Substitutions in a minibinder designed against FabZ

The target was the 3-hydroxyacyl-[acyl-carrier-protein] dehydratase FabZ from Streptomycetaceae: MNPEFRITSVIPHRHPALLVDRLGEVEPGKHLTAYKAVSVAEPAYRGLAQGAAQEYAYPASMMLESWAQAALLLACWERPNPDVRTGQVTLGAGVRDARVLGSVYPGSVLVHEVTLVRDLGDTVVTRGSSSVDGRRVLEVEQLTFALRPAAELESLAEAAVLASP

The starting design was a 78-residue minibinder: MEEKLNLQKAAGPIIQAHGVLALLAQAPEGYDPKLRKFANKLRKILEKKYGVEFIELTEDTTYEEAYDHLVEVLKRFN

Predicted complex (target, then binder):
Amino acid sequence: MNPEFRITSVIPHRHPALLVDRLGEVEPGKHLTAYKAVSVAEPAYRGLAQGAAQEYAYPASMMLESWAQAALLLACWERPNPDVRTGQVTLGAGVRDARVLGSVYPGSVLVHEVTLVRDLGDTVVTRGSSSVDGRRVLEVEQLTFALRPAAELESLAEAAVLASP
Amino acid sequence: MEEKLNLQKAAGPIIQAHGVLALLAQAPEGYDPKLRKFANKLRKILEKKYGVEFIELTEDTTYEEAYDHLVEVLKRFN
């Protein structure tokens, strides 16, 4: 076991939905750097026609999700949540002022920077950015997580919609 | 071509759809009926609220099938 690979011991996401490859500096309760290598082999590129190079831009929604997983790593760093069946589920997340500033292509590495803005226990507020080769491609002013016990699964779906804007 | 994401409109569907994937990743054989029931309830609520369409999760739905469908749905958001 490689003790330096801590991602899957902190968040429950697994292949192919796990979109964070490596951690950089982690300052618990404050800041986290994480990395996502964008590969042409990813499911997001399945079935693309030959010769459509612009269609190989990494989808913006996947870029946001990759960043959000980095944010969750920071939020759960001191409260690990690797097994959603016995831990927590993420509900009702809100995003404010997210901007996509550039395209990302296979062979690039996304560098996510996440800052913890507020931790209310069951609600965590984060912000930050993503960059490729030092050029910012994503900015997130605020991403809010609501974390609820997985033991409440049968009642959570309706609560999640009511909490979502 | 540069894709732009309207995150004020798409944030709910994106985050909730990936929450469903986190549940599926914990039960790849599809034999955790509590996780599947939750995921299907959430799916129906998201479809109604945001007008998106997700695959129904049954005992026969593989994790790969569900993820491939989610990715196709998420590509529709720009």
């Amino acid at each position: 076991m490689n003790p330096e690979f801590r991602i899957t011991s902190v968040i429950p996401h697994r292949h192919p939905a796990l979109l964070v490859d490596r951690l950089g500096e982690v300052e618990p309760g404050k800041h986290l750097t994480a990395y996502k290598a964008v590969s042409v082999a990813e499911p997001a590129y399945r079935g693309l026609a030959q010769g459509a190079a612009q269609e190989y831009a990494y989808p913006a929604s996947m870029m946001l999700e990759s960043w959000a997983q980095a944010a969750l790593l920071l939020a759960c760093w001191e409260r690990p949540n690797p097994d959603v069946r016995t831990g927590q589920v993420t509900l009702g997340a809100g995003v404010r002022d997210a901007r996509v500033l550039g395209s990302v292509y296979p062979g690039s590495v996304l560098v996510h920077e996440v800052t913890l803005v507020r931790d209310l226990g069951d609600t965590v507020v984060t912000r930050g950015s993503s960059s490729v080769d030092g050029r910012r491609v994503l900015e997130v002013e605020q991403l809010t997580f609501a974390l609820r016990p997985a033991a409440e699964l049968e009642s959570l779906a309706e609560a999640a919609v009511l909490a979502s804007p | 071509m540069e894709e732009k994401l309207n995150l004020q409109k798409a944030a709910g569907p994106i985050i909730q759809a990936h929450g469903v994937l986190a549940l599926l990743a914990q039960a790849p054989e599809g034999y955790d009926p509590k996780l599947r029931k939750f995921a299907n309830k959430l799916r129906k609520i998201l479809e109604k609220k945001y007008g998106v369409e997700f695959i129904e999760l049954t005992e026969d739905t593989t994790y790969e099938e569900a993820y491939d469908h989610l990715v196709e749905v998420l590509k529709r958001f720009n």

The binder's first helix lay across target residues P12 to A17, the helix bearing S61, L64 and E65, and the strand around V89 to V95. Its second helix met the target's C-terminal stretch from L153 to S164, and its third reached target P16 and P43 to R46. All structures here, and every gain, loss or lack of change in binding, were computed rather than measured.

The first variant combined H18S, F38K, L70Y and L74H, and predicted binding improved. Binder H18 had packed on target E65, whereas the smaller serine hydrogen-bonded to both E65 and H13. Binder H74 added packing on target S61 and M62 to a hydrogen bond with S61. Binder K38 lay on target A150 and L153, where phenylalanine had covered L153, L156 and A157, and binder Y70 only grazed target E65. Better polar pairing may have helped, but no single substitution could be credited. All four were kept.

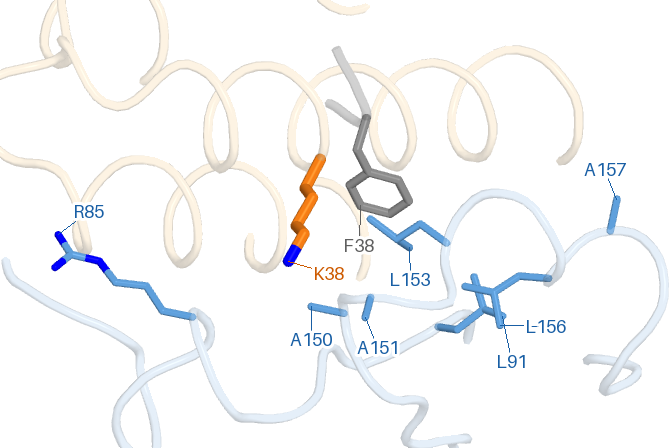
F38K near target A150, L153, L156 and A157, with the old side chain in gray, the new one in orange and target residues in blue. In every panel, a dashed line is a polar contact in that particular model; the text follows the consensus of the predictions, so the two can differ.

K49G left predicted binding essentially unchanged. The lysine had packed on target L162, and glycine only brushed V161, so that packing seemed dispensable at this stage. The best design so far retained K49.

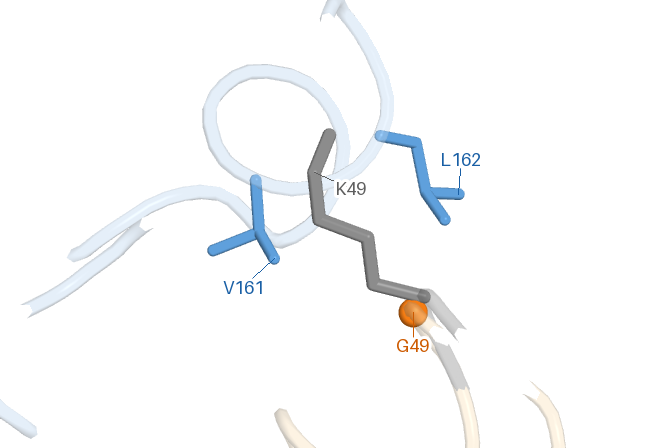
K49G beside target V161 and L162.

With V71I, predicted binding improved. The valine, in the third helix, had no steady target contact, and isoleucine just reached target M62, while binder Q8 gained packing on target V95. These small changes did not clearly explain the gain. I71 was carried forward.

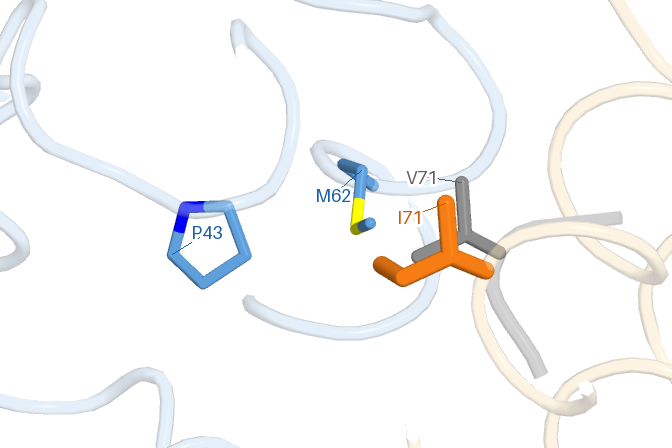
V71I with target P43 and M62.

Together, K41R, Y63I and Y67V greatly reduced predicted binding. No reliable pose emerged, so the new contacts were unknown. Binder K41 had packed on target E154, Y63 on target P16, and Y67 on target P16, A17 and P43. Short branched side chains may have failed to cover the prolines as the aromatic rings had. The variant was dropped.

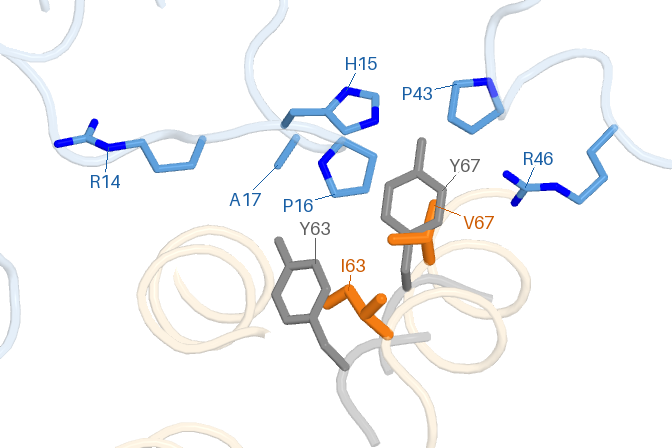
Y67V and Y63I near target P16, A17 and P43.

G19M improved predicted binding. Glycine had offered no steady contact from the first helix, whereas methionine packed on target P12, V89 and T90. Its flexible, nonpolar side chain probably filled unused space, and it may also have steadied the helix. M19 joined the best design so far.

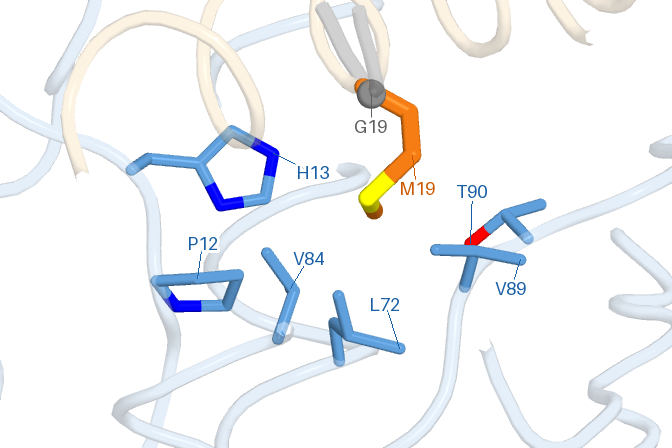
G19M among target P12, V89 and T90.

For L21E, K41R and I45E, predicted binding was sharply reduced. Binder E21 barely met target A17, on which leucine had packed, R41 lost the lysine's packing on target L153, and E45 lost the isoleucine's contact with target V161. Binder Q16 also lost its hydrogen bonds to the backbone of target T90 and G92. Placing carboxylates against nonpolar surfaces was a plausible cause, and none of the three was kept.

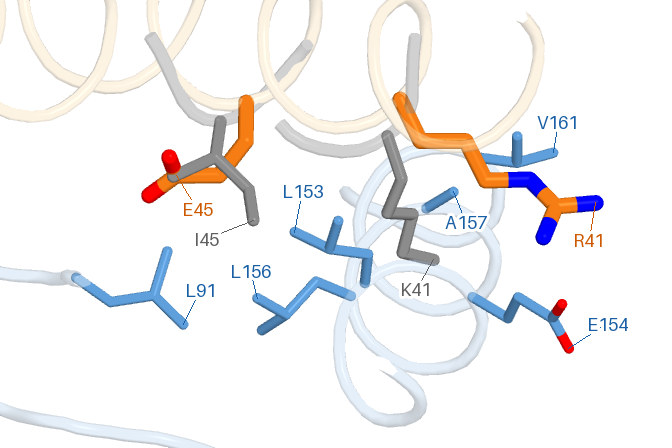
K41R and I45E near target L153, E154, A157 and V161.

The combination of Q8E, L21M and A25L improved predicted binding. Where glutamine had only skimmed the target, binder E8 packed on target V95 and R96 and hydrogen-bonded to the backbone of D97, despite that residue's like charge. Binder L25 extended the alanine's contact with target R14 to include P16, while M21 touched target A17 less than leucine had. The added contacts at positions 8 and 25 were the likelier contributors, and all three substitutions were carried forward.

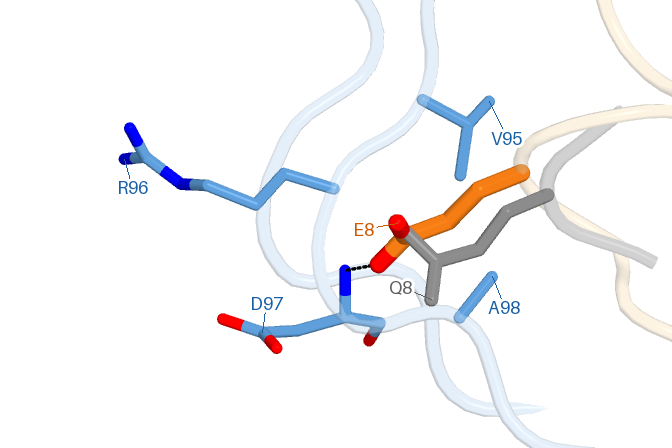
Q8E beside target V95, R96 and D97.

After L23F, predicted binding was about the same. Both side chains packed on target V84 and V89, suggesting that this hydrophobic patch accepted a ring without rewarding it. L23 stayed.

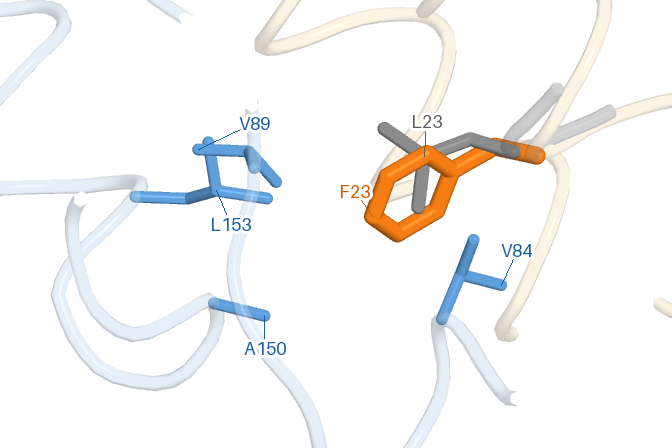
L23F against target V84 and V89.

Q26D, K38L, K49E and H74L together produced a large reduction in predicted binding. Binder Q26 had hydrogen-bonded to the backbone of target P12, P82 and V84. Aspartate, shorter and unable to donate such bonds, formed a salt bridge with target R85 instead. Binder E49 lost the lysine's hydrogen bonds to target V161 and S164, L38 kept only target L153, and L74 bonded to target S61 only through its own backbone. The lost donors probably mattered, though their shares could not be separated. The variant was rejected.

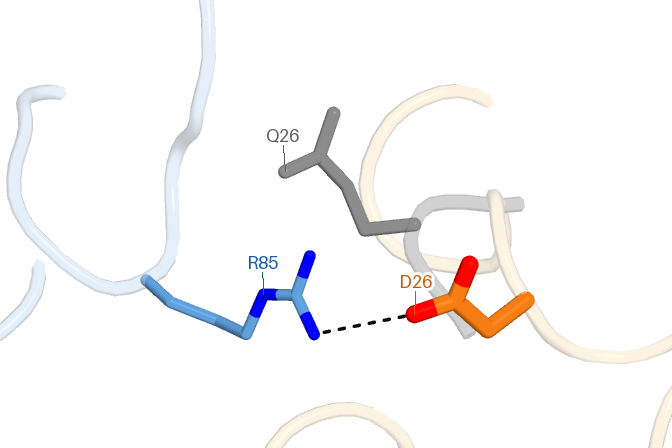
Q26D near target R85, with the old binder laid onto the new pose.

G30N reduced predicted binding and was not kept. Neither residue at this loop position made steady contact with the target. Elsewhere, binder K49 lost a hydrogen bond to target S164, but the contacts gave no direct explanation. The loop may have needed glycine's backbone freedom.

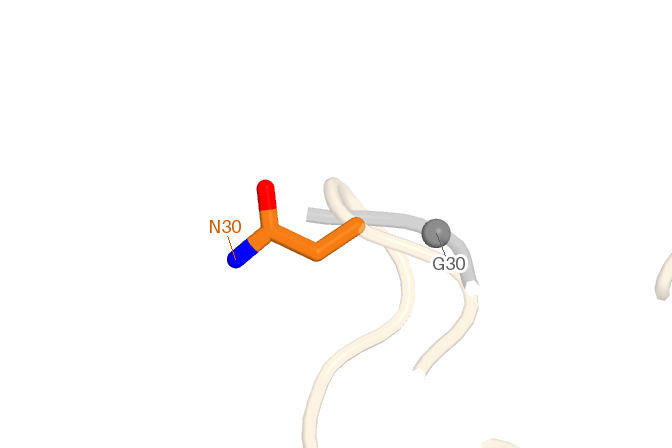
G30N, with no target residue close enough to be drawn.

With I14Q alone, predicted binding was greatly reduced. The isoleucine had packed on target S61, L64 and E65. Glutamine stayed on S61 and hydrogen-bonded to its backbone but lost the other contacts, so a polar bond apparently could not replace hydrophobic packing on this target helix. I14 was retained.

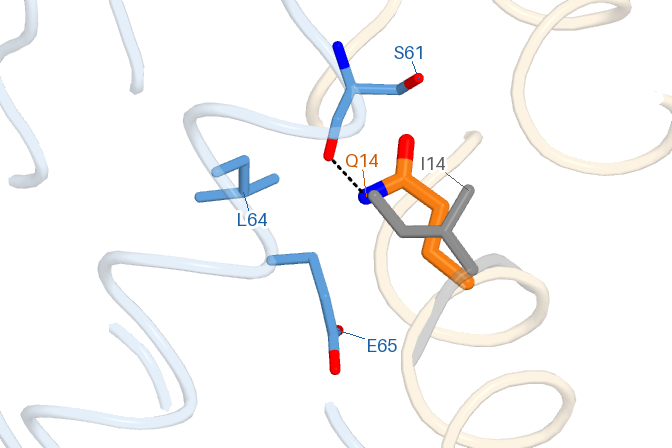
I14Q with target S61, L64 and E65.

A variant carrying A22W, K37Y, K49W and D68Q showed much reduced predicted binding and was discarded. It could not be placed on the target with confidence. Binder A22 had sat against target P12 and H13, where tryptophan may not have fitted. The other substitutions removed the charges that paired binder K37 with target E154 and binder D68 with target R46, along with the lysine that bonded to target V161 and S164.

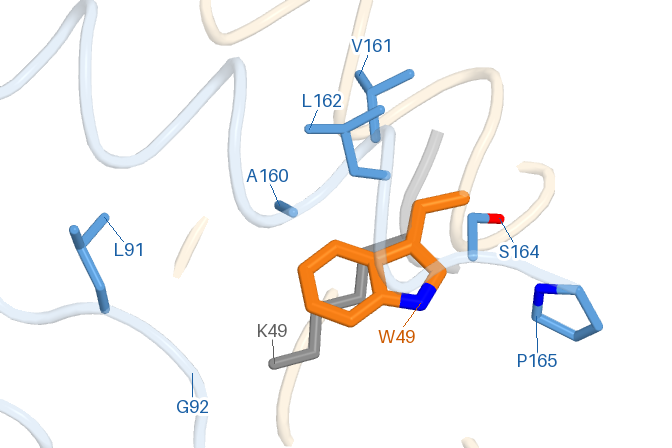
K49W near target V161, L162 and S164.

When L23F, G30N and L35V were combined, predicted binding was strongly reduced. Binder F23 still packed on target V84 and V89, N30 remained off the target, and V35 met target R85 as leucine had. Since L23F alone was neutral and G30N alone cost less, valine, a poorer helix former than leucine, may have added to the loss. The best design so far stood.

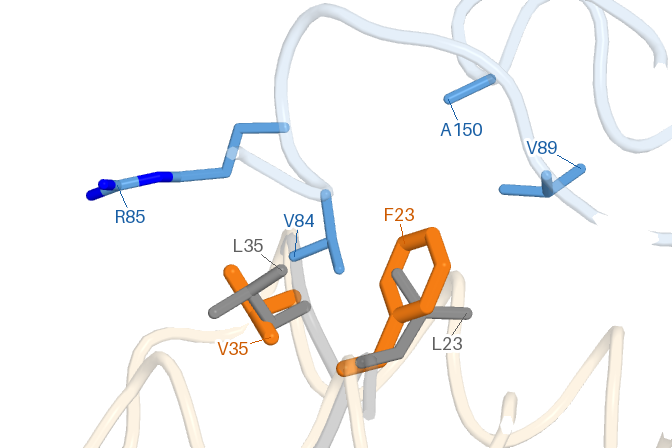
L23F and L35V near target V84, R85 and V89.

K38M made little difference to predicted binding. Methionine kept the lysine's packing on target L153 and lost A150, which suggested that the positive charge was not essential. K38 remained.

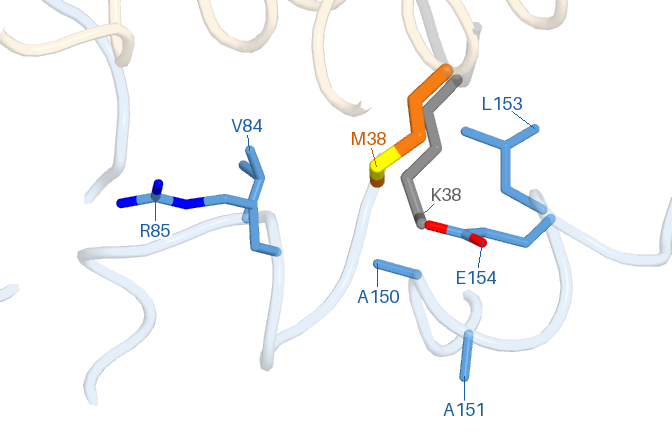
K38M beside target A150 and L153.

Following A11F, predicted binding was reduced. Alanine had packed on target V95, and the ring also reached L64, G94 and L143. However, binder I15 lost target A68 and A93, and binder Q16 lost its bond to the backbone of target G92. The extra bulk probably displaced the first helix from its seat, and A11 was kept.

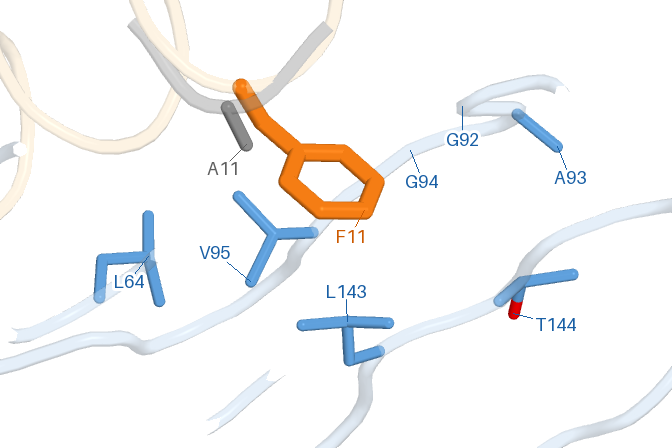
A11F among target L64, G94, V95 and L143.

P13I, L23F and L35V in combination greatly reduced predicted binding. Binder position 13 had no steady target contact before or after, F23 remained on target V84 and V89, and V35 remained on target R85, so the contacts did not explain the loss. L23F and L35V had now appeared together in two large reductions, implicating the valine or the pairing, though P13I could also have contributed. This variant was set aside.

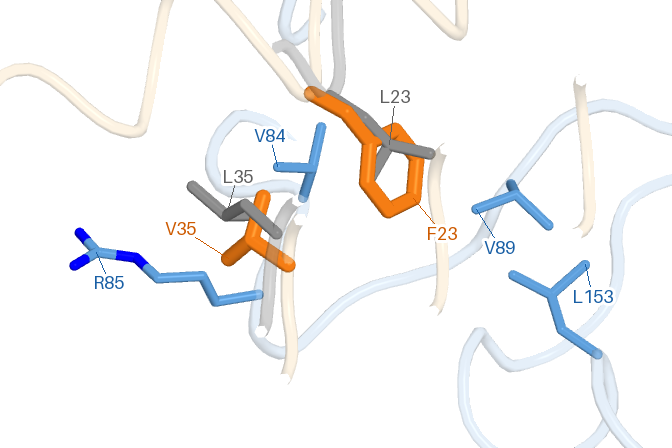
L23F and L35V with target V84, R85, V89 and L153.

The best design overall carried Q8E, H18S, G19M, L21M, A25L, F38K, L70Y, V71I and L74H. Its predicted binding was greatly improved over the start, and its interface was modelled with confidence.

Its sequence was: MEEKLNLEKAAGPIIQASMVMALLLQAPEGYDPKLRKKANKLRKILEKKYGVEFIELTEDTTYEEAYDHYIEVHKRFN

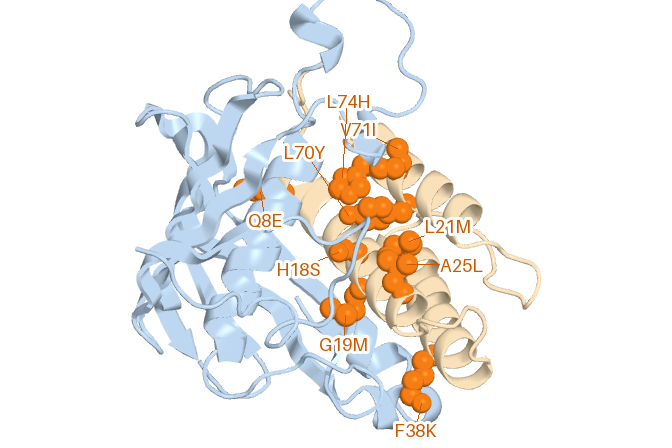
The final complex, with the target in pale blue, the binder in pale orange and side chains that differ from the start as orange spheres.

The predictions favored a closely seated first helix, with hydrophobic isoleucine at binder position 14 against target L64, methionine at 19 against target P12, V89 and T90, and a small residue at 11 over target V95. Isoleucine at 71 was also preferred to valine. On the less certain evidence of combined substitutions, they favored a small residue at binder position 22, hydrogen-bond donors at 18, 26 and 74, nonpolar side chains at 21, 25 and 45, and tyrosines at 63 and 67. The final model also paired binder K37 and K48 with target E154 and E158, and binder D68 with target R46. Binder positions 23 and 38 each tolerated another sizeable nonpolar residue. The changes to avoid were bulk at 11, a polar residue at 14 and asparagine in place of the loop glycine at 30, and probably also acidic residues facing nonpolar patches and valine at 35.